A binder for this site on the transcription elongation factor GreA faced a mixed chemical problem. Aromatic and aliphatic side chains lay beside charged groups and polar loops, so the greasy surface had to be covered without stripping water from polar groups that had no new partner. Every structure, contact and effect on binding described here came from computation, and none was measured.

The target sequence was: MNGKHQLTQAGFDKHKRELEKLKTIDRPRNIEALKEARAQGDLSENADYDAARDEQARIENRIKELENILKTAIIIDGNTKSNLGKTLYIEFEDPRQQSRSGEYKLVGSLEADPLKRKISNESPLGKALLNAKAGERVLVKTQSSQFYVVVKSIE

The starting design, a 64-residue minibinder, was: SPYEEYEELKRRQFNIVMRVMAEEGIKKKELSVAKVREIVGPEGYPNASEELLGDVLFAITVLP

Modelled complex:
């Protein structure tokens, strides 16, 4: 199992800002603290030096961790409209299809089970719903037909 | 329950149609309610309701 991280766009941006702060503010400040501790003398400043070295380790370890997270992250809602992983309540416009109205969960292809209304983003309905908004009338195209559904809610 | 029985019949007929399509090279665009009935009838479901056959067709062509 590889350790890919799934983040919202907001979560990704938050981690990116933390990384930038660590590199541009915390790391340089810590370097100055190390320099000052060295310049002040050995015995009275061993605790200051040790604290600065502990802080250095924390900063560098966090930078390494964040770089890995951001490098390997999969953004859920990477376009801010993605419904992957969400449950959509849809209504079919065609009266003959009303029994098919209801909840559909949008999942990855490996989790798809059309008989349980777990649809992949590669299915005709899933493609149409992937970036749909609540209240939107959406055209679904299959190989042989097309029809409209209305997204009533998204959870 | 009646709901579970309907869902089980749908599952069985879905699987039959998928198998026969693979064996005979039938493409999804060739399916219709009539074609689904033709496939499942000899497999033990000669009197499947039009609603059930439509749901099987829908599950094969719209949801997979």

In the starting model, K10, R11 and F14 of the binder's first helix rested against target L115, with F14 also reaching P114. In its third helix, the G54 backbone and D55 made a hydrogen bond and a salt bridge, respectively, with target R100, while F58 lay against target F92 and R100. Binder V62 touched target F147 and shared a backbone hydrogen bond with L125, and binder L63 sat among target Y104, P114, I119 and L125.

## Candidate 1: K28->P

The predicted affinity of the K28->P variant rose far above that of the starting design. The lysine, in a binder loop, had only grazed target Q143, whereas proline packed against it. Binder K29 also gained a backbone hydrogen bond to Q143, and binder R11 a salt bridge with target D113. Proline restricts the backbone and may have held the loop in a suitable shape. This candidate became the current lead.

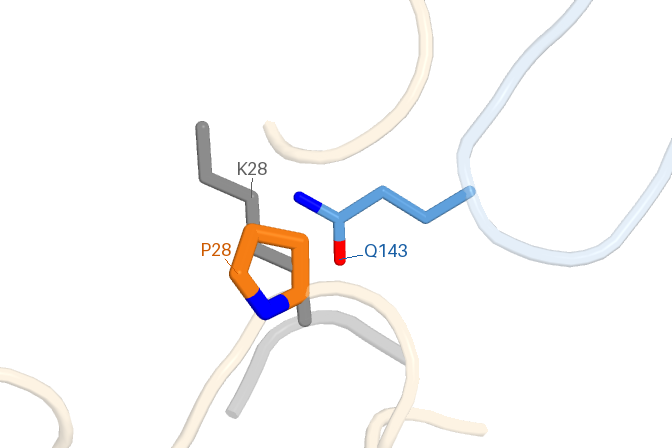
K28->P is shown beside target Q143, with the old side chain in gray, the new one in orange and the target residue in blue. In every panel, a dashed line is a polar contact in that particular model; a bond that most other predictions lack is treated as absent in the text.

## Candidate 2: K10->R

K10->R made little difference to predicted binding. Arginine kept lysine's contact between the first helix and target L115 and added a hydrogen bond to that residue's backbone. The bond may merely have replaced one to water, and the change was dropped.

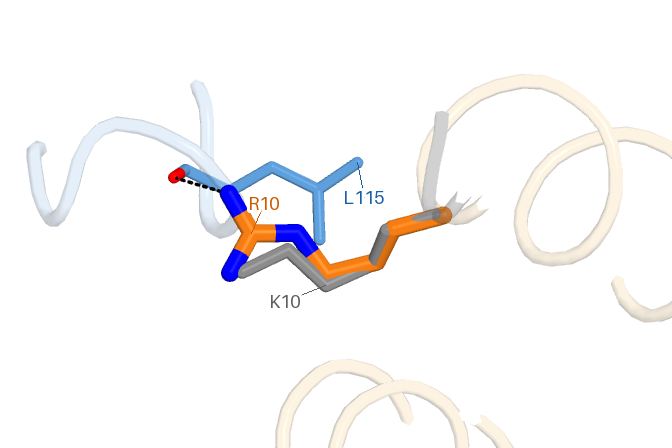
K10->R is shown beside target L115.

## Candidate 3: F58->L

With F58->L, computed affinity worsened sharply. The phenylalanine in the third helix had lain against target F92 and R100, but the leucine variant could not be placed reliably on the target. A flat ring suits both an aromatic neighbor and an arginine, and a smaller, branched side chain probably could not replace it. F58 stayed.

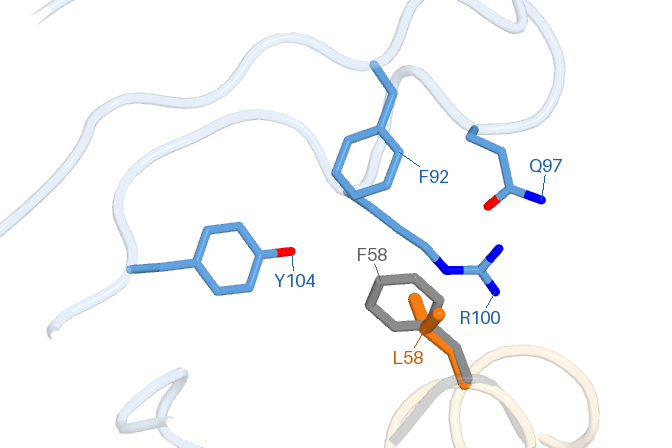
F58->L is overlaid on the earlier design's pose, among target F92, Q97, R100 and Y104.

## Candidate 4: K27->E + K29->R

K27->E + K29->R rendered the binder stickier toward the target in the model. In the binder loop, glutamate formed a hydrogen bond with target Q143, which K27 had hardly reached, while R29 preserved lysine's packing and backbone hydrogen bond there. A carboxylate is a good acceptor for a glutamine amide, but neither change was tested alone. Both were carried forward.

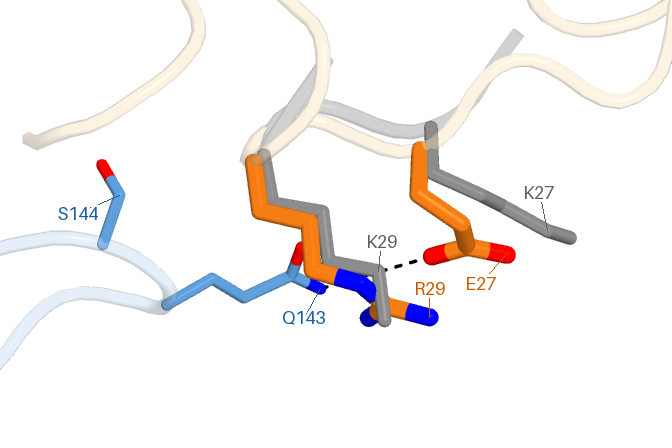
K27->E + K29->R is shown near target Q143 and S144.

## Candidate 5: K10->E

After K10->E, predicted target engagement was comparable to that of the current lead. Glutamate leaned on target L115 as lysine had, suggesting that this contact used the side chain's carbon stem more than its charge. The lead kept K10.

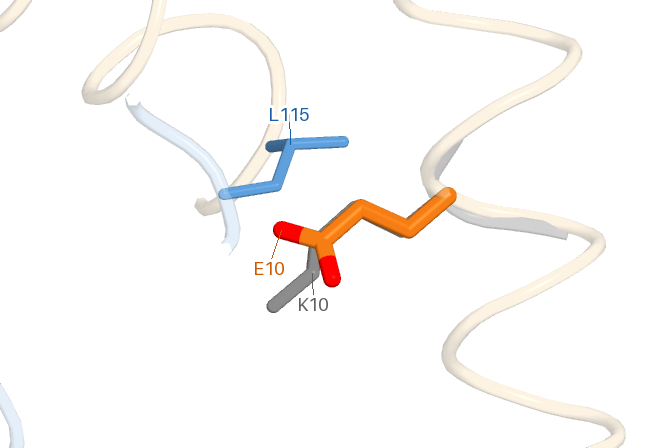
K10->E is shown beside target L115.

## Candidate 6: E27->K + P28->K

Grafting E27->K + P28->K onto the current lead greatly loosened its modelled grip. Binder position 27 lost its hydrogen bond to target Q143, and position 28 now only brushed that residue. Binder R11 also lost its salt bridge with target D113, along with its closeness to the like-charged target K116. The two restored lysines plausibly left the loop poorly seated, and both were rejected.

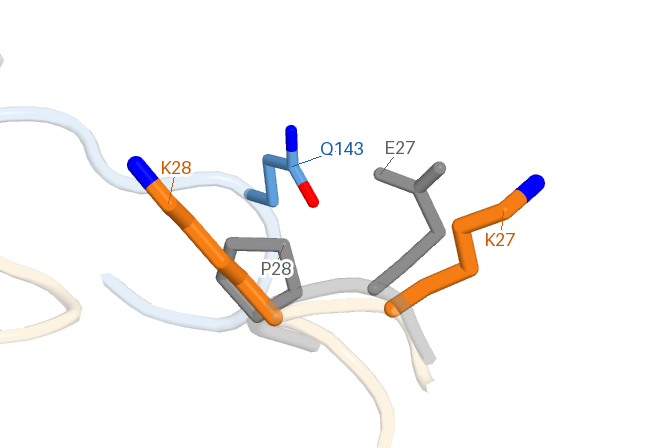
E27->K + P28->K is shown beside target Q143.

## Candidate 7: K10->I

The predicted affinity of the K10->I variant sank below that of the current lead. Isoleucine still met target L115, and binder E7 even gained a salt bridge with target K116, so the contacts did not explain the loss. Branching close to the backbone may have suited this helical position poorly. The change was discarded.

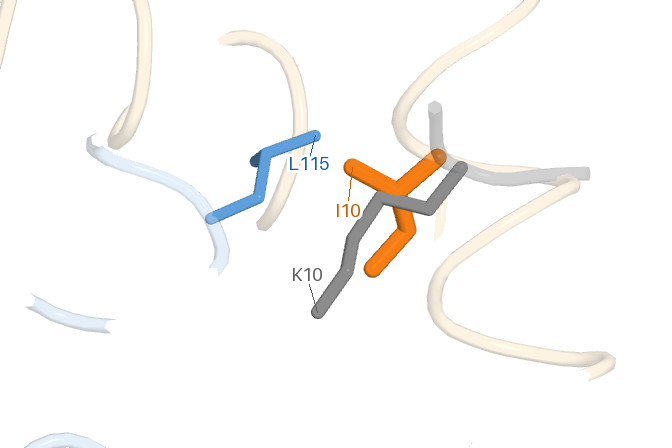
K10->I is shown beside target L115.

## Candidate 8: F58->Y

F58->Y made predicted binding much weaker, and the model gave no dependable arrangement of the complex. Tyrosine retained the ring that had contacted target F92 and R100, so aromatic character alone seemed insufficient. Its hydroxyl may have lacked room or a hydrogen-bonding partner. The lead kept phenylalanine.

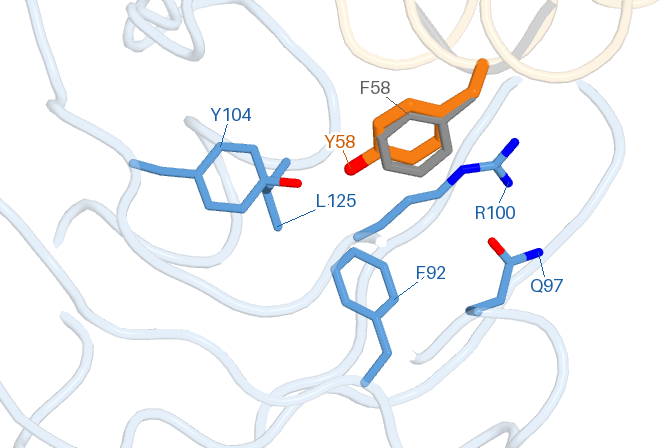
F58->Y is overlaid on the earlier design's pose, among target F92, Q97, R100, Y104 and L125.

## Candidate 9: P28->N + F58->D

With P28->N + F58->D, computed affinity fell steeply. The changes removed both the proline against target Q143 and the ring against target F92 and R100, and the binder's placement became uncertain. Earlier results at position 58 suggested that losing the ring could suffice, but asparagine's share was unknown. Neither change was kept.

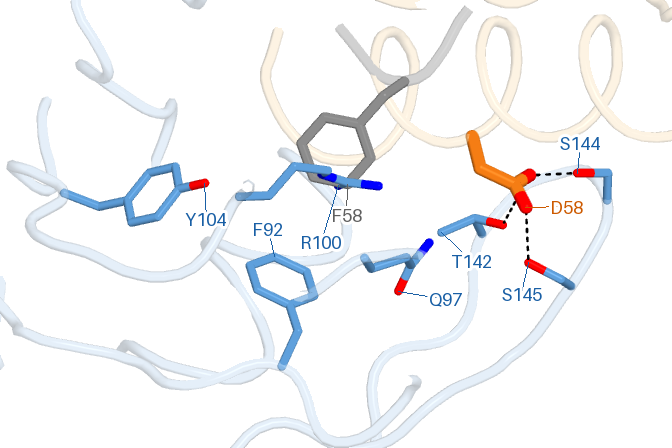
F58->D is shown among target residues including F92, R100 and Y104.

## Candidate 10: K10->R

K10->R, now tried alongside E27 and R29, left the modelled binder about as sticky as the current lead. Arginine again added a hydrogen bond to the backbone of target L115 while preserving the packing, and again the extra bond brought no evident benefit. K10 remained.

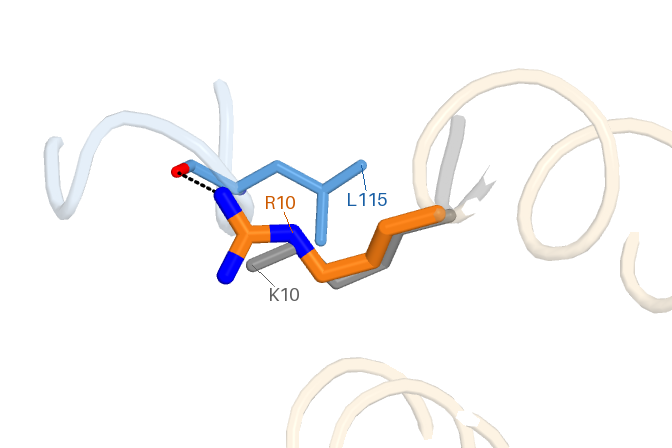
K10->R is shown next to target L115.

## Candidate 11: P64->A

P64->A improved predicted target engagement over the current lead. At the binder's last position, alanine skimmed target P114, S123 and P124 just as proline had. Elsewhere, binder F14 regained the contact with target P114 seen in the starting model. A less constrained chain end may have let the binder settle better, an indirect effect. This candidate became the current lead.

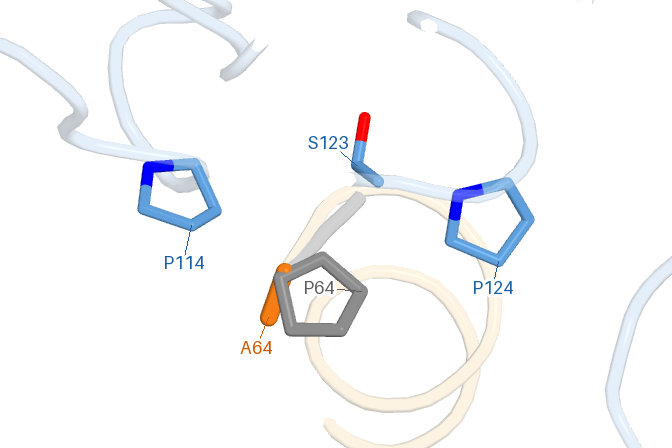
P64->A is shown near target P114, S123 and P124.

## Candidate 12: F58->N

Introducing F58->N into the current lead greatly weakened its predicted hold, leaving no trustworthy bound position. A small polar amide presumably could not supply the broad nonpolar face that phenylalanine had offered target F92 and R100. The change was rejected.

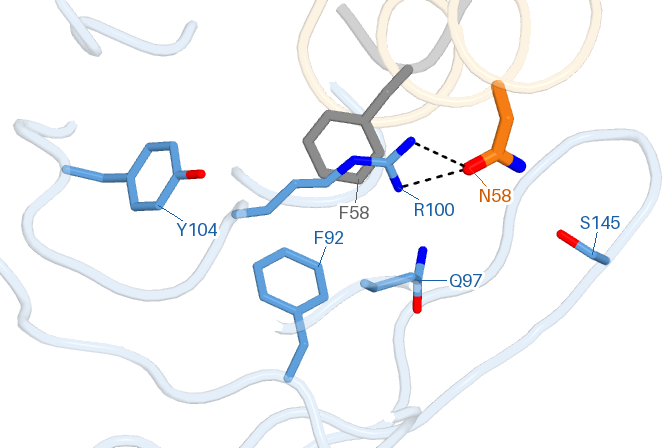
F58->N is shown among target F92, Q97, R100, Y104 and S145.

## Candidate 13: K10->L + T61->V

The expected affinity of the K10->L + T61->V variant stayed level with the current lead. Leucine maintained the contact with target L115. In the third helix, valine pressed against target T142, whereas threonine had only skirted it and P124. Either both changes mattered little or their effects cancelled, and neither was adopted.

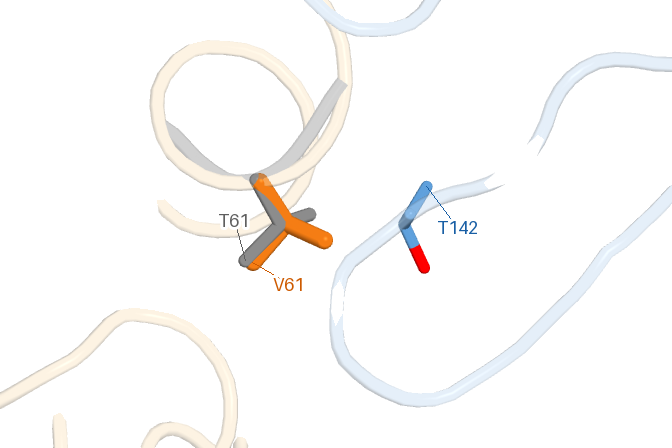
T61->V is shown beside target T142.

## Candidate 14: K10->E

K10->E, repeated with A64 present, made predicted binding essentially no different. The contact with target L115 again survived the charge reversal, supporting the inference that charge mattered little here. The lead was unchanged.

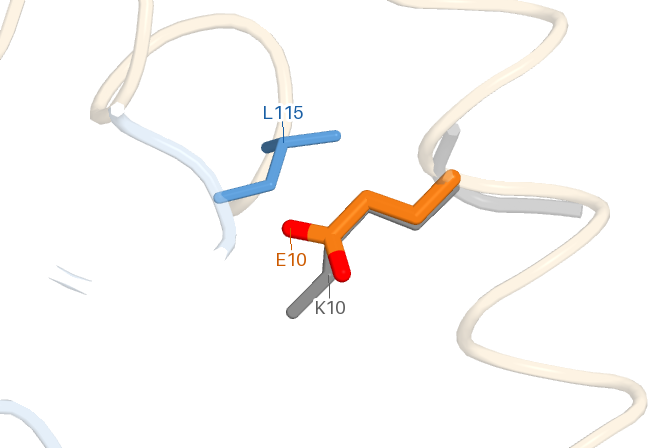
K10->E is shown next to target L115.

## Candidate 15: A59->V

With A59->V, computed affinity was maintained. The larger side chain in the third helix rested on target P114 and L115, which alanine had scarcely touched, but binder F14 and L63 both lost their packing against P114. The added bulk apparently traded old contacts for new ones, and A59 stayed.

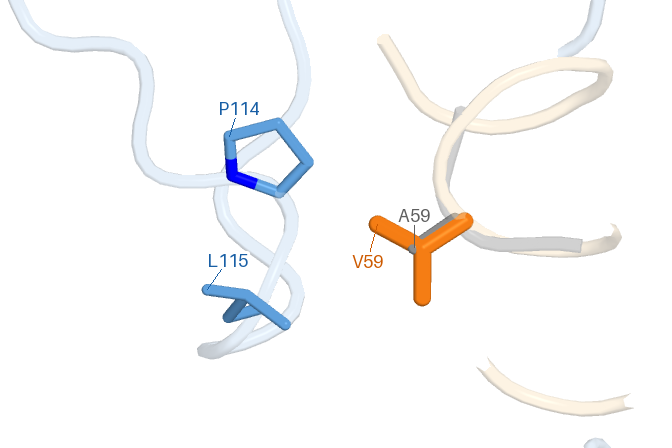
A59->V is shown near target P114 and L115.

## Candidate 16: K10->R

K10->R rendered the A64-bearing lead neither more nor less sticky in the prediction. Arginine lay against target L115 like lysine, this time without the backbone hydrogen bond. The similar outcome with and without that bond suggested it was worth little. The change was set aside.

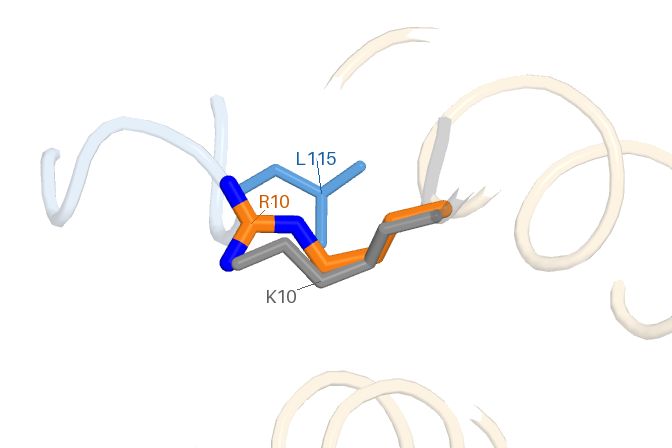
K10->R is shown with target L115.

## Candidate 17: P28->K + R29->K

After P28->K + R29->K, predicted target engagement was comparable to that of the current lead. Binder K28 replaced proline's packing with a backbone hydrogen bond to target Q143, K29 kept arginine's contacts, and E27 lost its hydrogen bond. Proline was thus dispensable in this setting, perhaps because K28 engaged Q143 as it had not in the start or candidate 6. The changes were not carried forward.

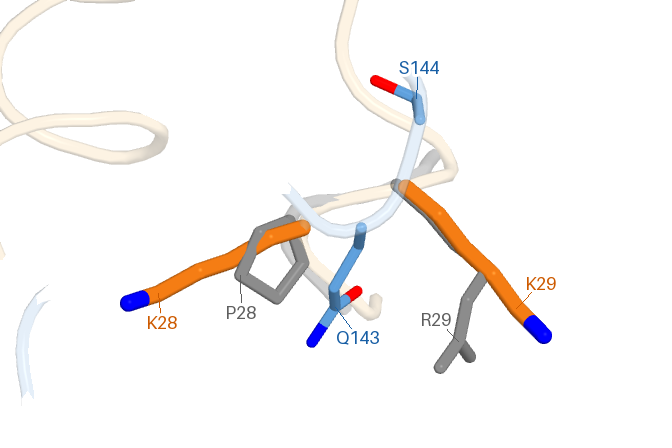
P28->K + R29->K is shown near target Q143 and S144.

## The design and its target

The best design overall was candidate 11, which carried K27->E + K28->P + K29->R + P64->A and was predicted to bind far better than the start. Its sequence was: SPYEEYEELKRRQFNIVMRVMAEEGIEPRELSVAKVREIVGPEGYPNASEELLGDVLFAITVLA

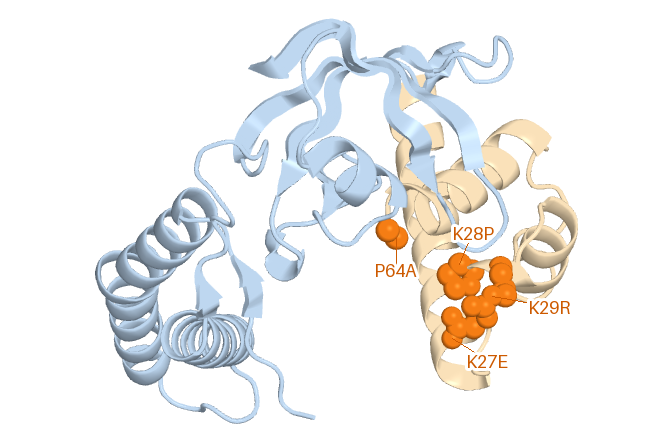
The final complex is shown with the target in pale blue, the binder in pale orange and the side chains that differ from the start as orange spheres.

The predictions favored phenylalanine at binder position 58, against target F92 and R100. Around it, binder G54 and D55 supplied polar partners for R100, while V62 and L63 covered nonpolar target surface. In the first helix, R11 paired with target D113 and F14 covered target P114 and L115. These six supporting positions were never varied, so their preferences could only be inferred from contacts.

The predictions also favored a binder loop that engaged target Q143, as E27, P28 and R29 did, and alanine over proline at position 64. Position 10 accepted long side chains of either charge, and valine at 59, or at 61 together with L10, offered no net gain. The choices to avoid were isoleucine at 10, lysines at both 27 and 28, and any of the tested replacements for F58, even one as similar as tyrosine.